Interviewer: The target is a bacterial transcriptional regulator: MSIRCEVTIRLDKCALFFKALSDETRRKIIELLKKQEMCVSEIVDNFSMAQPSITHHLSILKNAGLVDCKKVGKQVYYFVDCCCLEDCCKEIMKRFEVNL

The starting antibody Fv, with heavy (HC) and light (LC) chains each numbered sequentially, is: VH: DVQLQESGPSLVKPSQTLSLTCSVTGDSVESGLWSWIRKFPGNRLEYMGYVTAFGEIGYNPSLKSRISITRDTSKNQYYLDLNSVTTEDTATYYCANKHPAYWGQGTLVTVSA VL: DIVLTQSPATLSVTPGNSVSLSCRASQSIMNDLHWYQQKSHESPRLLIKYATELESGIPSRFSGSGSGTDFTLSINSVETEDFGMYFCQQAYDAPFTFGGGTKLEIK

Folding the sequences together gives this model.
């Protein structure tokens, strides 16, 4: 069960979320991890790029709070760990007075 | 269980386009990375290209001017087109996943007049 | 492109003896090296994945070792069913190239 992000999020945290999601590969990684938790090799199997490139993308996503990892035995599994995007979008819309 | 099955002509004339279909069952072509590989007489394997779960395409540079890989997610199939074939394209063609735990049975395509 | 060099090209062995097959990569591929067996008129069969992980259903007489650029497939006490072609493949960076193969044949 994911822990919801805090109700109020600073704009610099929202900038990290948007920056992390601006890259198409990182959006694809999120799509994969929404379906199931995966270790790095399982994620890499869906892409044509080398493992260090995938690991780099995962670190960006983790630093932005969009994914987290847990150790299960000898493997490290990644999973989606943030629902803050909605809160970030709402905060930005509120600040710029955009109505939905 | 994932199964892959190649289908298409076994004989193609020089200068024509070789077209093959890979039918996938037991998994979705929208998951993983799906490859075309060929084996020449003399037991040399050549990686030809791929389509990803996301529809991204990549080709072996040695073939890039002649090769096209596409997919149809509604049929759970992906395809190989190899243009302007010569007798040097005679090979057994396989569909497979990225590091192939799952290979098709292979189809021999002979290019001759 | 990453080049994989397999040696020897042919290896003659009497059943019951042990053998080792070499695969060398032109650059580091970490552990993203996979071994296949192909017998006449069959599709390749995955033996070892990620350099060392024995695929389910493969006899334990097969083992893999190595990382980086140098990799070895070992077959302990070769059986008659083991004769055929052996290929390595890297899946580190596209195109996911194969080695030239080693033919294992009866002495």
């Amino acid at each position: 069960m994911s822990i919801r992000c805090e109700v109020t999020i600073r704009l610099d945290k929202c900038a990290l979320f948007f920056k992390a999601l601006s890259d198409e590969t990182r959006r694809k990684i999120i799509e994969l991890l929404k379906k199931q938790e995966m270790c790095v090799s399982e994620i890499v199997d869906n892409f044509s790029m080398a493992q260090p490139s995938i690991t780099h993308h995962l670190s960006i996503l983790k630093n932005a709070g969009l994914v987290d990892c847990k150790k299960v035995g000898k493997q490290v599994y990644y999973f989606v760990d943030c629902c803050c995007l909605e809160d970030c979008c709402k905060e930005i819309m509120k600040r710029f007075e955009v109505n939905l | 269980d994932v199964q892959l099955q190649e289908s298409g002509p076994s004989l193609v004339k020089p200068s024509q386009t070789l077209s093959l279909t890979c039918s996938v069952t037991g998994d979705s072509v929208e998951s993983g990375l799906w490859s075309w590989i060929r084996k020449f007489p003399g037991n040399r394997l050549e990686y030809m290209g791929y389509v990803t779960a996301f529809g991204e395409i990549g080709y072996n540079p040695s073939l890039k001017s002649r090769i096209s890989i596409t997919r149809d997610t509604s049929k759970n199939q992906y395809y190989l087109d190899l243009n302007s074939v010569t007798t040097e394209d005679t090979a057994t063609y396989y569909c497979a996943n990225k590091h192939p735990a799952y290979w098709g049975q292979g189809t021999l395509v002979t290019v001759s007049a | 492109d990453i080049v994989l060099t397999q040696s020897p090209a042919t290896l003659s062995v009497t059943p019951g003896n042990s053998v080792s097959l070499s695969c060398r990569a032109s650059q580091s591929i970490m552990n993203d090296l996979h071994w296949y067996q192909q017998k006449s008129h069959e599709s390749p069969r995955l033996l070892i994945k990620y350099a060392t992980e024995l695929e389910s259903g493969i006899p334990s007489r097969f083992s893999g070792s190595g990382s980086g650029t140098d990799f070895t497939l070992s077959i302990n006490s070769v059986e008659t069913e083991d004769f055929g072609m052996y290929f390595c493949q890297q899946a580190y960076d596209a195109p996911f190239t194969f080695g030239g193969g080693t033919k294992l044949e009866i002495k």

Designer: All structures and binding outcomes here are computed predictions, not measurements.

Interviewer: The first round makes HC G32R, L33R, T52H and F54Q. HC Gly32's backbone hydrogen-bonds to target Asn46, which HC Thr52 grazes. HC Leu33 contacts target Phe47 and Ser48, and HC Phe54 covers target Lys28, Leu32 and Phe47. Is predicted binding lower or higher?

Designer: Far lower, with no reliable pose. Putting polar side chains in place of two hydrophobic ones probably spoils the packing around target Phe47. The start remains the parent sequence, which changes only when a round improves on it.

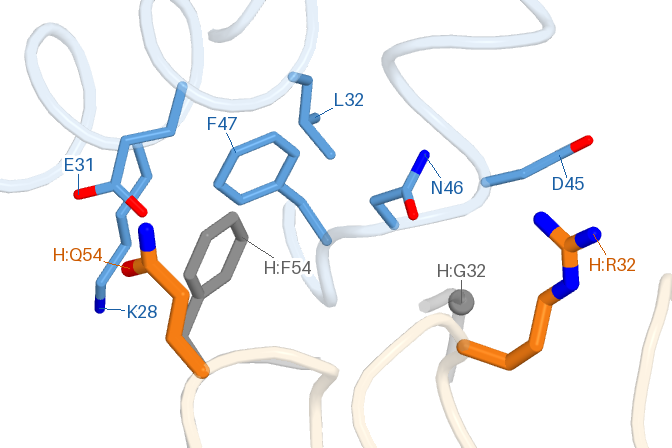
HC F54Q and G32R are overlaid on the parent's pose near target Leu32, Asn46 and Phe47, with old side chains gray, new ones orange and target residues blue. In every panel, a dashed line is a polar contact in that particular model; the text goes by what most predictions agree on, which may be fewer bonds.

Interviewer: Next come HC L33H and F54E with LC Y50L and A94H. Besides those hydrophobic HC contacts, LC Tyr50 touches target Ser41 and hydrogen-bonds to Asp45, while LC Ala94 skims target Ser48. Is modelled binding gained or reduced?

Designer: Greatly reduced. The pose is uncertain, but lost hydrophobic packing may again contribute.

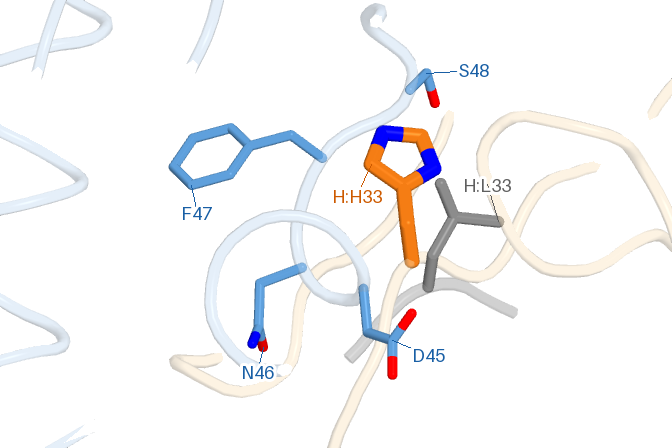
HC L33H is shown beside target Phe47 and Ser48.

Interviewer: What about HC T52D and H99P with LC F96W? The threonine grazes target Asn46, the histidine hydrogen-bonds to target Asp45, and the phenylalanine rests on target Ser48. Is this a weaker or stronger predicted partner?

Designer: Apparently neither, so the parent sequence stays. LC Trp96 keeps the Ser48 contact. HC Pro99 and LC Tyr50 make no bond to target Asp45, but HC Leu33 and Lys98 gain bonds to the target backbone, perhaps compensating.

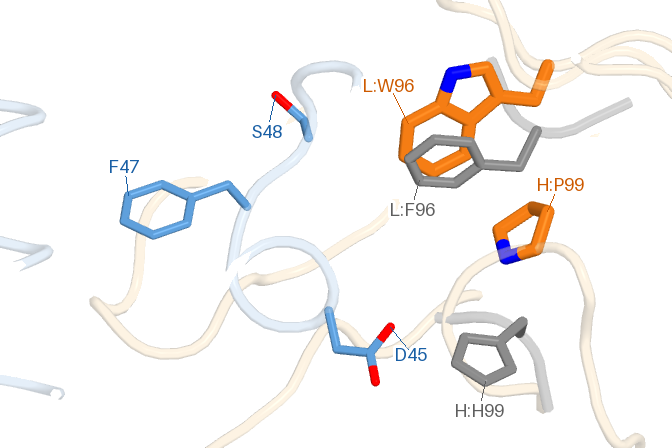
LC F96W and HC H99P appear with target Asp45 and Ser48.

Interviewer: Now take HC W34R and K98R with LC F96W. HC Trp34 has no lasting contact, HC Lys98 bonds to the backbone of target Val44 and Phe47, and LC Phe96 meets target Ser48. Is this a worse binder?

Designer: No, it is predicted to bind better, and all three mutations carry forward. HC Arg98 bonds to the backbone of target Phe47, Ser48 and Met49, LC Trp96 rests on Ser48, and HC Arg34 stays uninvolved. HC Leu33 and Ala53 gain backbone bonds, while HC Gly32 and LC Tyr50 lose hydrogen bonds. Arginine's broad array of donors plausibly suits the target loop's carbonyls, though its effect isn't isolated.

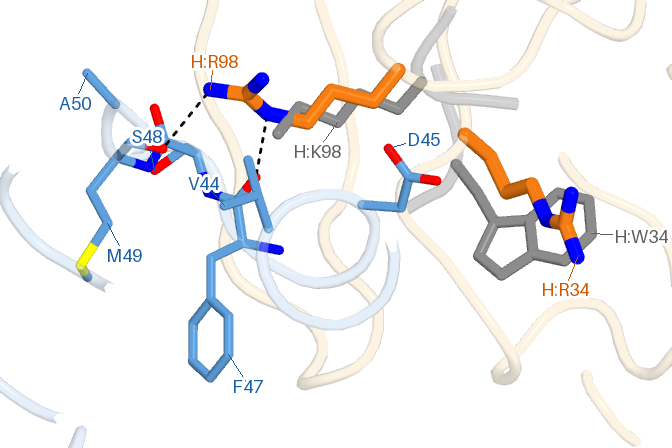
HC K98R and W34R appear with target Phe47, Ser48 and Met49.

Interviewer: HC Y50T joins LC D32K and Y50D. HC Tyr50 lies against target Ser48, LC Tyr50 against target Gln51, and LC Asp32 brushes target Ala50 and Gln51. Is computed binding lower or higher?

Designer: Much lower, without a dependable pose. Shrinking both tyrosines probably removes support for the target loop.

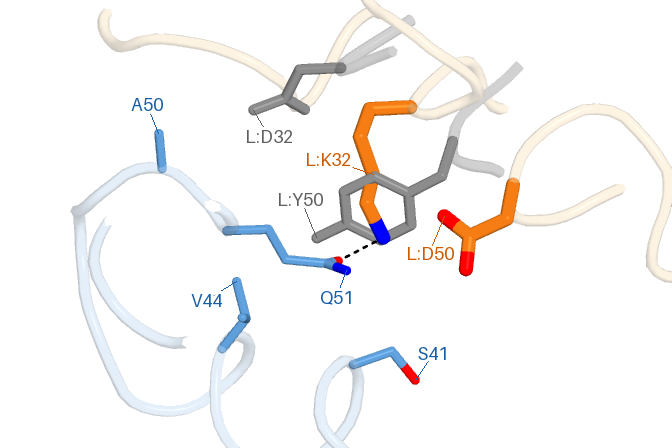
LC D32K and Y50D are drawn near target Ala50 and Gln51.

Interviewer: HC Y50R and E56K with LC Y50K replace those same tyrosines, plus a glutamate that salt-bridges target Lys28 near Glu24. Is predicted binding gained or reduced?

Designer: Sharply reduced, and no clear pose emerges. HC Lys56 may repel target Lys28, and both aromatic rings are gone.

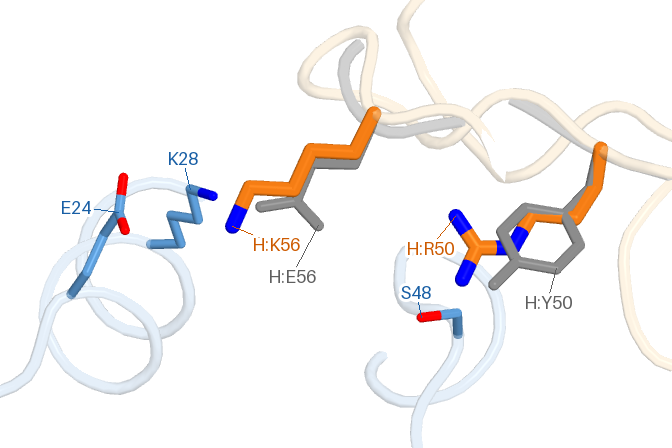
HC E56K and Y50R are overlaid on the parent's pose by target Glu24, Lys28 and Ser48.

Interviewer: Consider HC R98H with LC D32A and E55L. The arginine grips the target loop's backbone, the aspartate brushes target Ala50 and Gln51, and the glutamate has no stable contact. Is the modelled partner weaker or stronger?

Designer: Far weaker, it appears. Contacts are unresolved, but histidine is probably too short to reproduce arginine's bonds.

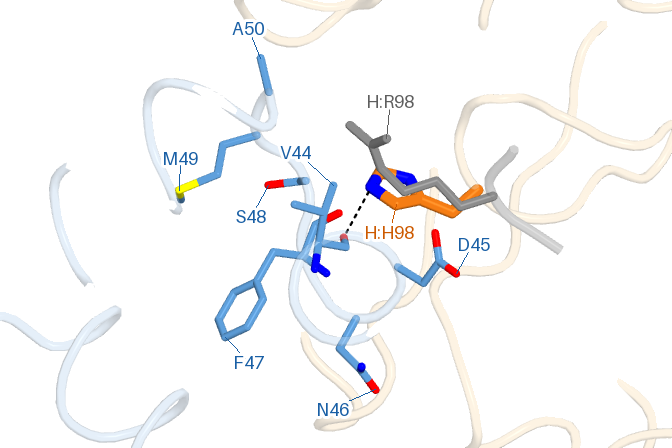
HC R98H is shown with target Val44 through Ala50.

Interviewer: HC S31N and H99P come with LC D32E. The old residues only graze the target: serine at Asn46, histidine at Val44 and Asp45, aspartate at Ala50 and Gln51. Is this worse than the parent sequence?

Designer: No, predicted binding improves, and all three are kept. LC Glu32 meets target Ala50 and bonds to Gln51's backbone, suggesting its extra methylene supplies useful reach. Both new HC residues touch only lightly, while HC Gly32 and Arg98 gain bonds to target Asn46 and Val44, respectively.

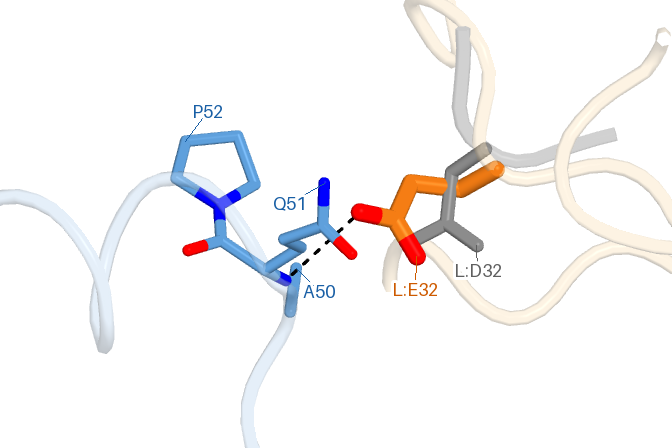
LC D32E appears beside target Ala50, Gln51 and Pro52.

Interviewer: HC G32R and R98N with LC E32D alter the residues making those new bonds. Is expected binding lower or higher?

Designer: Far lower, with no settled pose. The shorter side chains may fall short of the target backbone, and arginine may crowd the glycine's site.

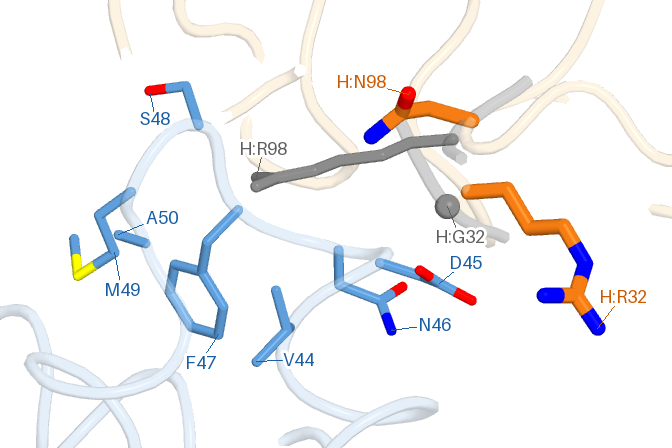
HC R98N and G32R are drawn with target Val44 through Ala50.

Interviewer: Next are HC F54W and E56S with LC W96H. The phenylalanine covers target Lys28, Leu32 and Phe47, the glutamate pairs with Lys28, and the tryptophan meets target Ser48. Is computed binding gained or reduced?

Designer: Heavily reduced, leaving the placement uncertain. An oversized ring at HC 54 or the missing salt bridge could contribute.

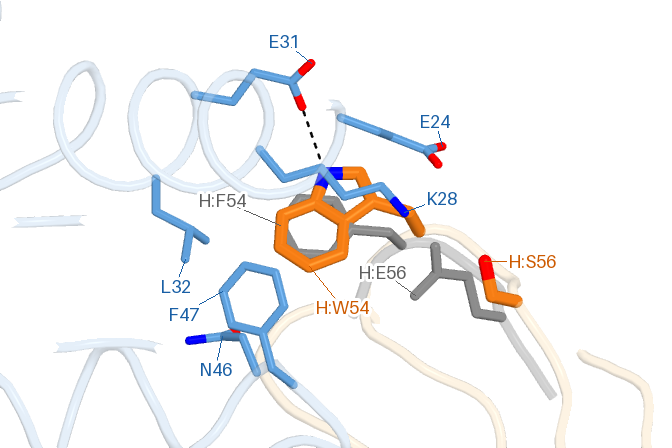
HC F54W and E56S appear near target Lys28, Leu32 and Phe47.

Interviewer: Now HC G32H, Y50L and F54Y accompany LC M30V. On the target, the glycine bonds to Asn46, the tyrosine bonds to Ser48, the phenylalanine covers the Leu32 patch, and the methionine touches Pro52. Is this a weaker or stronger partner?

Designer: Much weaker in the prediction, with no trustworthy pose. Crowding at HC 32 and the lost hydroxyl at HC 50 are possible causes.

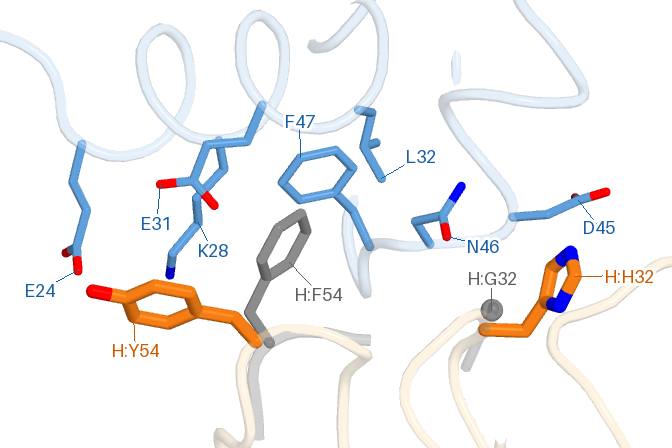
HC F54Y and G32H are overlaid on the parent's pose near target Leu32, Asn46 and Phe47.

Interviewer: Take HC L33K and Y50S with LC Y92E. Both HC residues contact target Ser48, the leucine's backbone bonds to target Asp45, and LC Tyr92 skims target Ala50. Is this a worse binder?

Designer: Yes, it is predicted to bind far worse. The pose is unresolved, but packing around target Ser48 probably suffers.

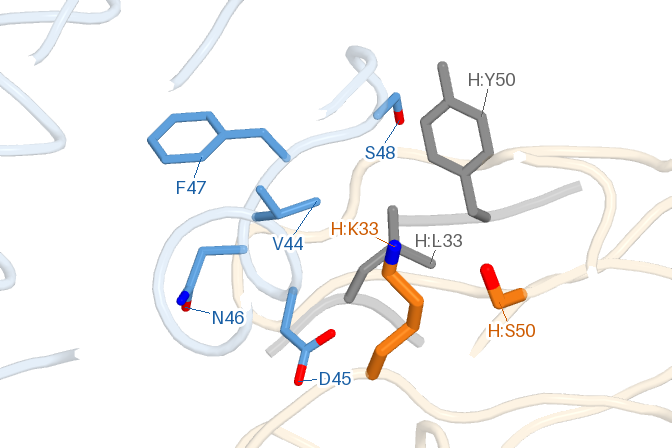
HC L33K and Y50S are shown with target Asp45 and Ser48.

Interviewer: HC T52Y comes with LC N31S and Y50P. The threonine now rests on target Phe47, the asparagine has no persistent contact, and the tyrosine meets target Ser41 and Gln51. Is modelled binding lower or higher?

Designer: Much lower, without a credible pose. The bulky new tyrosine may clash, and proline may distort its LC loop.

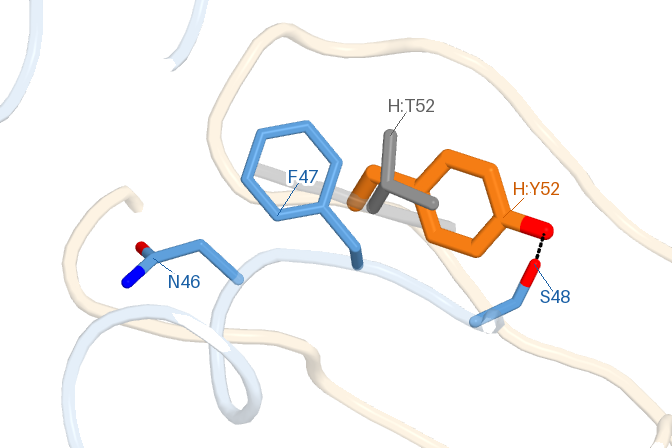
HC T52Y appears beside target Asn46, Phe47 and Ser48.

Interviewer: With HC T52I and LC N31M and Y50L at those same sites, is predicted binding gained or reduced?

Designer: Greatly reduced. HC Ile52 still meets target Phe47 and LC Met31 stays uninvolved, but LC Leu50 hardly reaches target Ser41 and Gln51. HC Leu33 and Ala53 lose their backbone bonds. These losses apparently outweigh a new salt bridge from LC Lys49 to target Asp45.

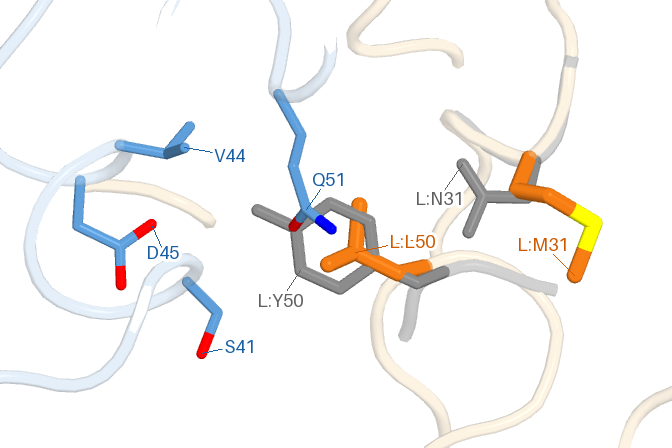
LC Y50L and N31M are drawn with target Ser41 and Gln51.

Interviewer: What of HC F54Y with LC Y92V and W96N? The old rings respectively cover the target's Leu32 patch, skim its Ala50 and meet its Ser48. Is the predicted partner weaker or stronger?

Designer: Far weaker, it seems, with no clear placement. The added hydroxyl may suit that greasy patch poorly, and asparagine lacks tryptophan's broad surface.

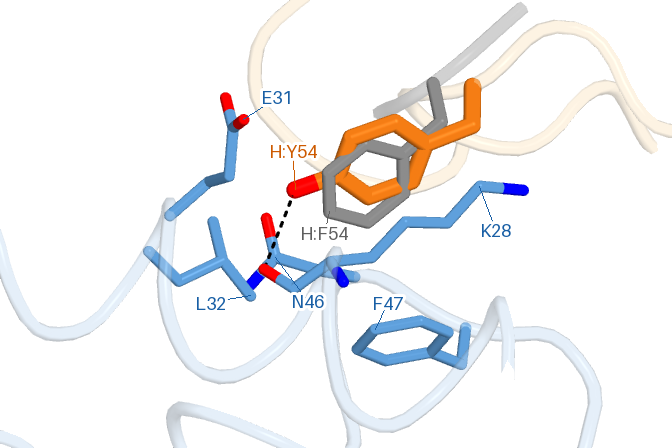
HC F54Y is shown near target Lys28, Leu32 and Phe47.

Interviewer: HC F54A and R98K join LC Y50T and W96F. They replace contacts with the target's Leu32 patch, loop backbone, Ser41 and Gln51, and Ser48. Is this worse than the parent sequence?

Designer: Yes, computed binding is far worse and the pose unreliable. HC Lys98 and LC Phe96 both occur in the starting complex, so the two lost rings are likelier causes.

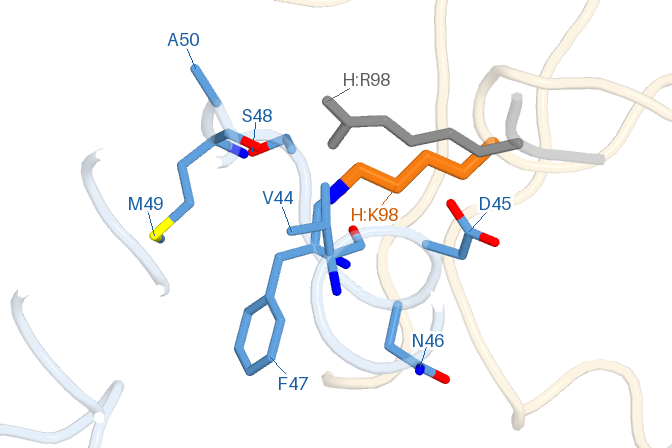
HC R98K is overlaid on the parent's pose beside target Val44 through Ala50.

Interviewer: Consider HC T52D and P100M with LC A91S and D93E. The threonine rests on target Phe47, the alanine grazes target Ala50, and the others lack lasting contacts. Is predicted binding lower or higher?

Designer: Higher, so all four are kept. HC Asp52 only brushes target Asn46 and Phe47, LC Ser91 still grazes Ala50, and the others remain uninvolved. The contacts don't explain this gain.

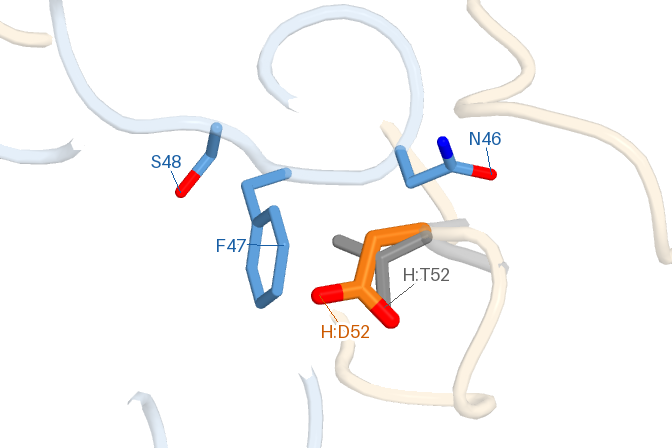
HC T52D appears with target Asn46, Phe47 and Ser48.

Interviewer: Which design comes out best overall?

Designer: That one, carrying HC S31N, W34R, T52D, K98R, H99P and P100M with LC D32E, A91S, D93E and F96W. It is predicted to bind far better than the start, with moderate confidence in its interface: VH: DVQLQESGPSLVKPSQTLSLTCSVTGDSVENGLRSWIRKFPGNRLEYMGYVDAFGEIGYNPSLKSRISITRDTSKNQYYLDLNSVTTEDTATYYCANRPMAYWGQGTLVTVSA VL: DIVLTQSPATLSVTPGNSVSLSCRASQSIMNELHWYQQKSHESPRLLIKYATELESGIPSRFSGSGSGTDFTLSINSVETEDFGMYFCQQSYEAPWTFGGGTKLEIK

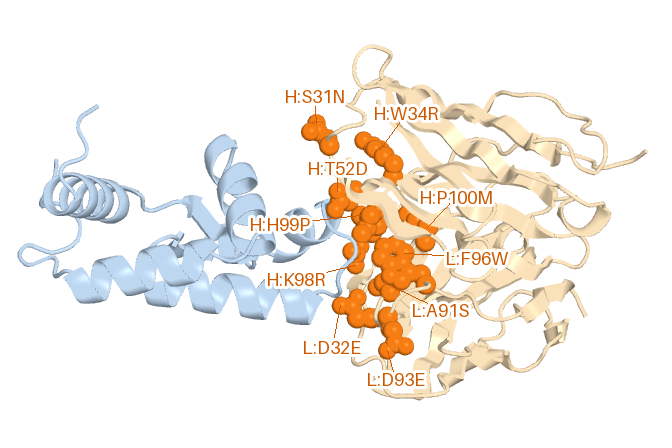
The final complex shows the target in pale blue and the binder in pale orange, with side chains changed from the start as orange spheres.

Interviewer: What does this target want from a binder?

Designer: The predictions favor hydrogen bonds to the target backbone between Val44 and Gln51, made by the long side chains of HC Arg98 and LC Glu32 and the backbones of HC Leu33 and Ala53. They favor HC Phe54 on the target's hydrophobic patch, with acidic HC Glu56 beside target Lys28. HC Leu33, HC Tyr50 and LC Trp96 surround target Ser48, while LC Tyr50 and Met30 cover target Gln51 and Pro52.

They disfavor bulk at HC Gly32, short side chains at HC 98, polar residues at HC 33, and replacing HC Phe54 or either chain's Tyr50. Because the mutations come in groups, each single-position preference remains an inference.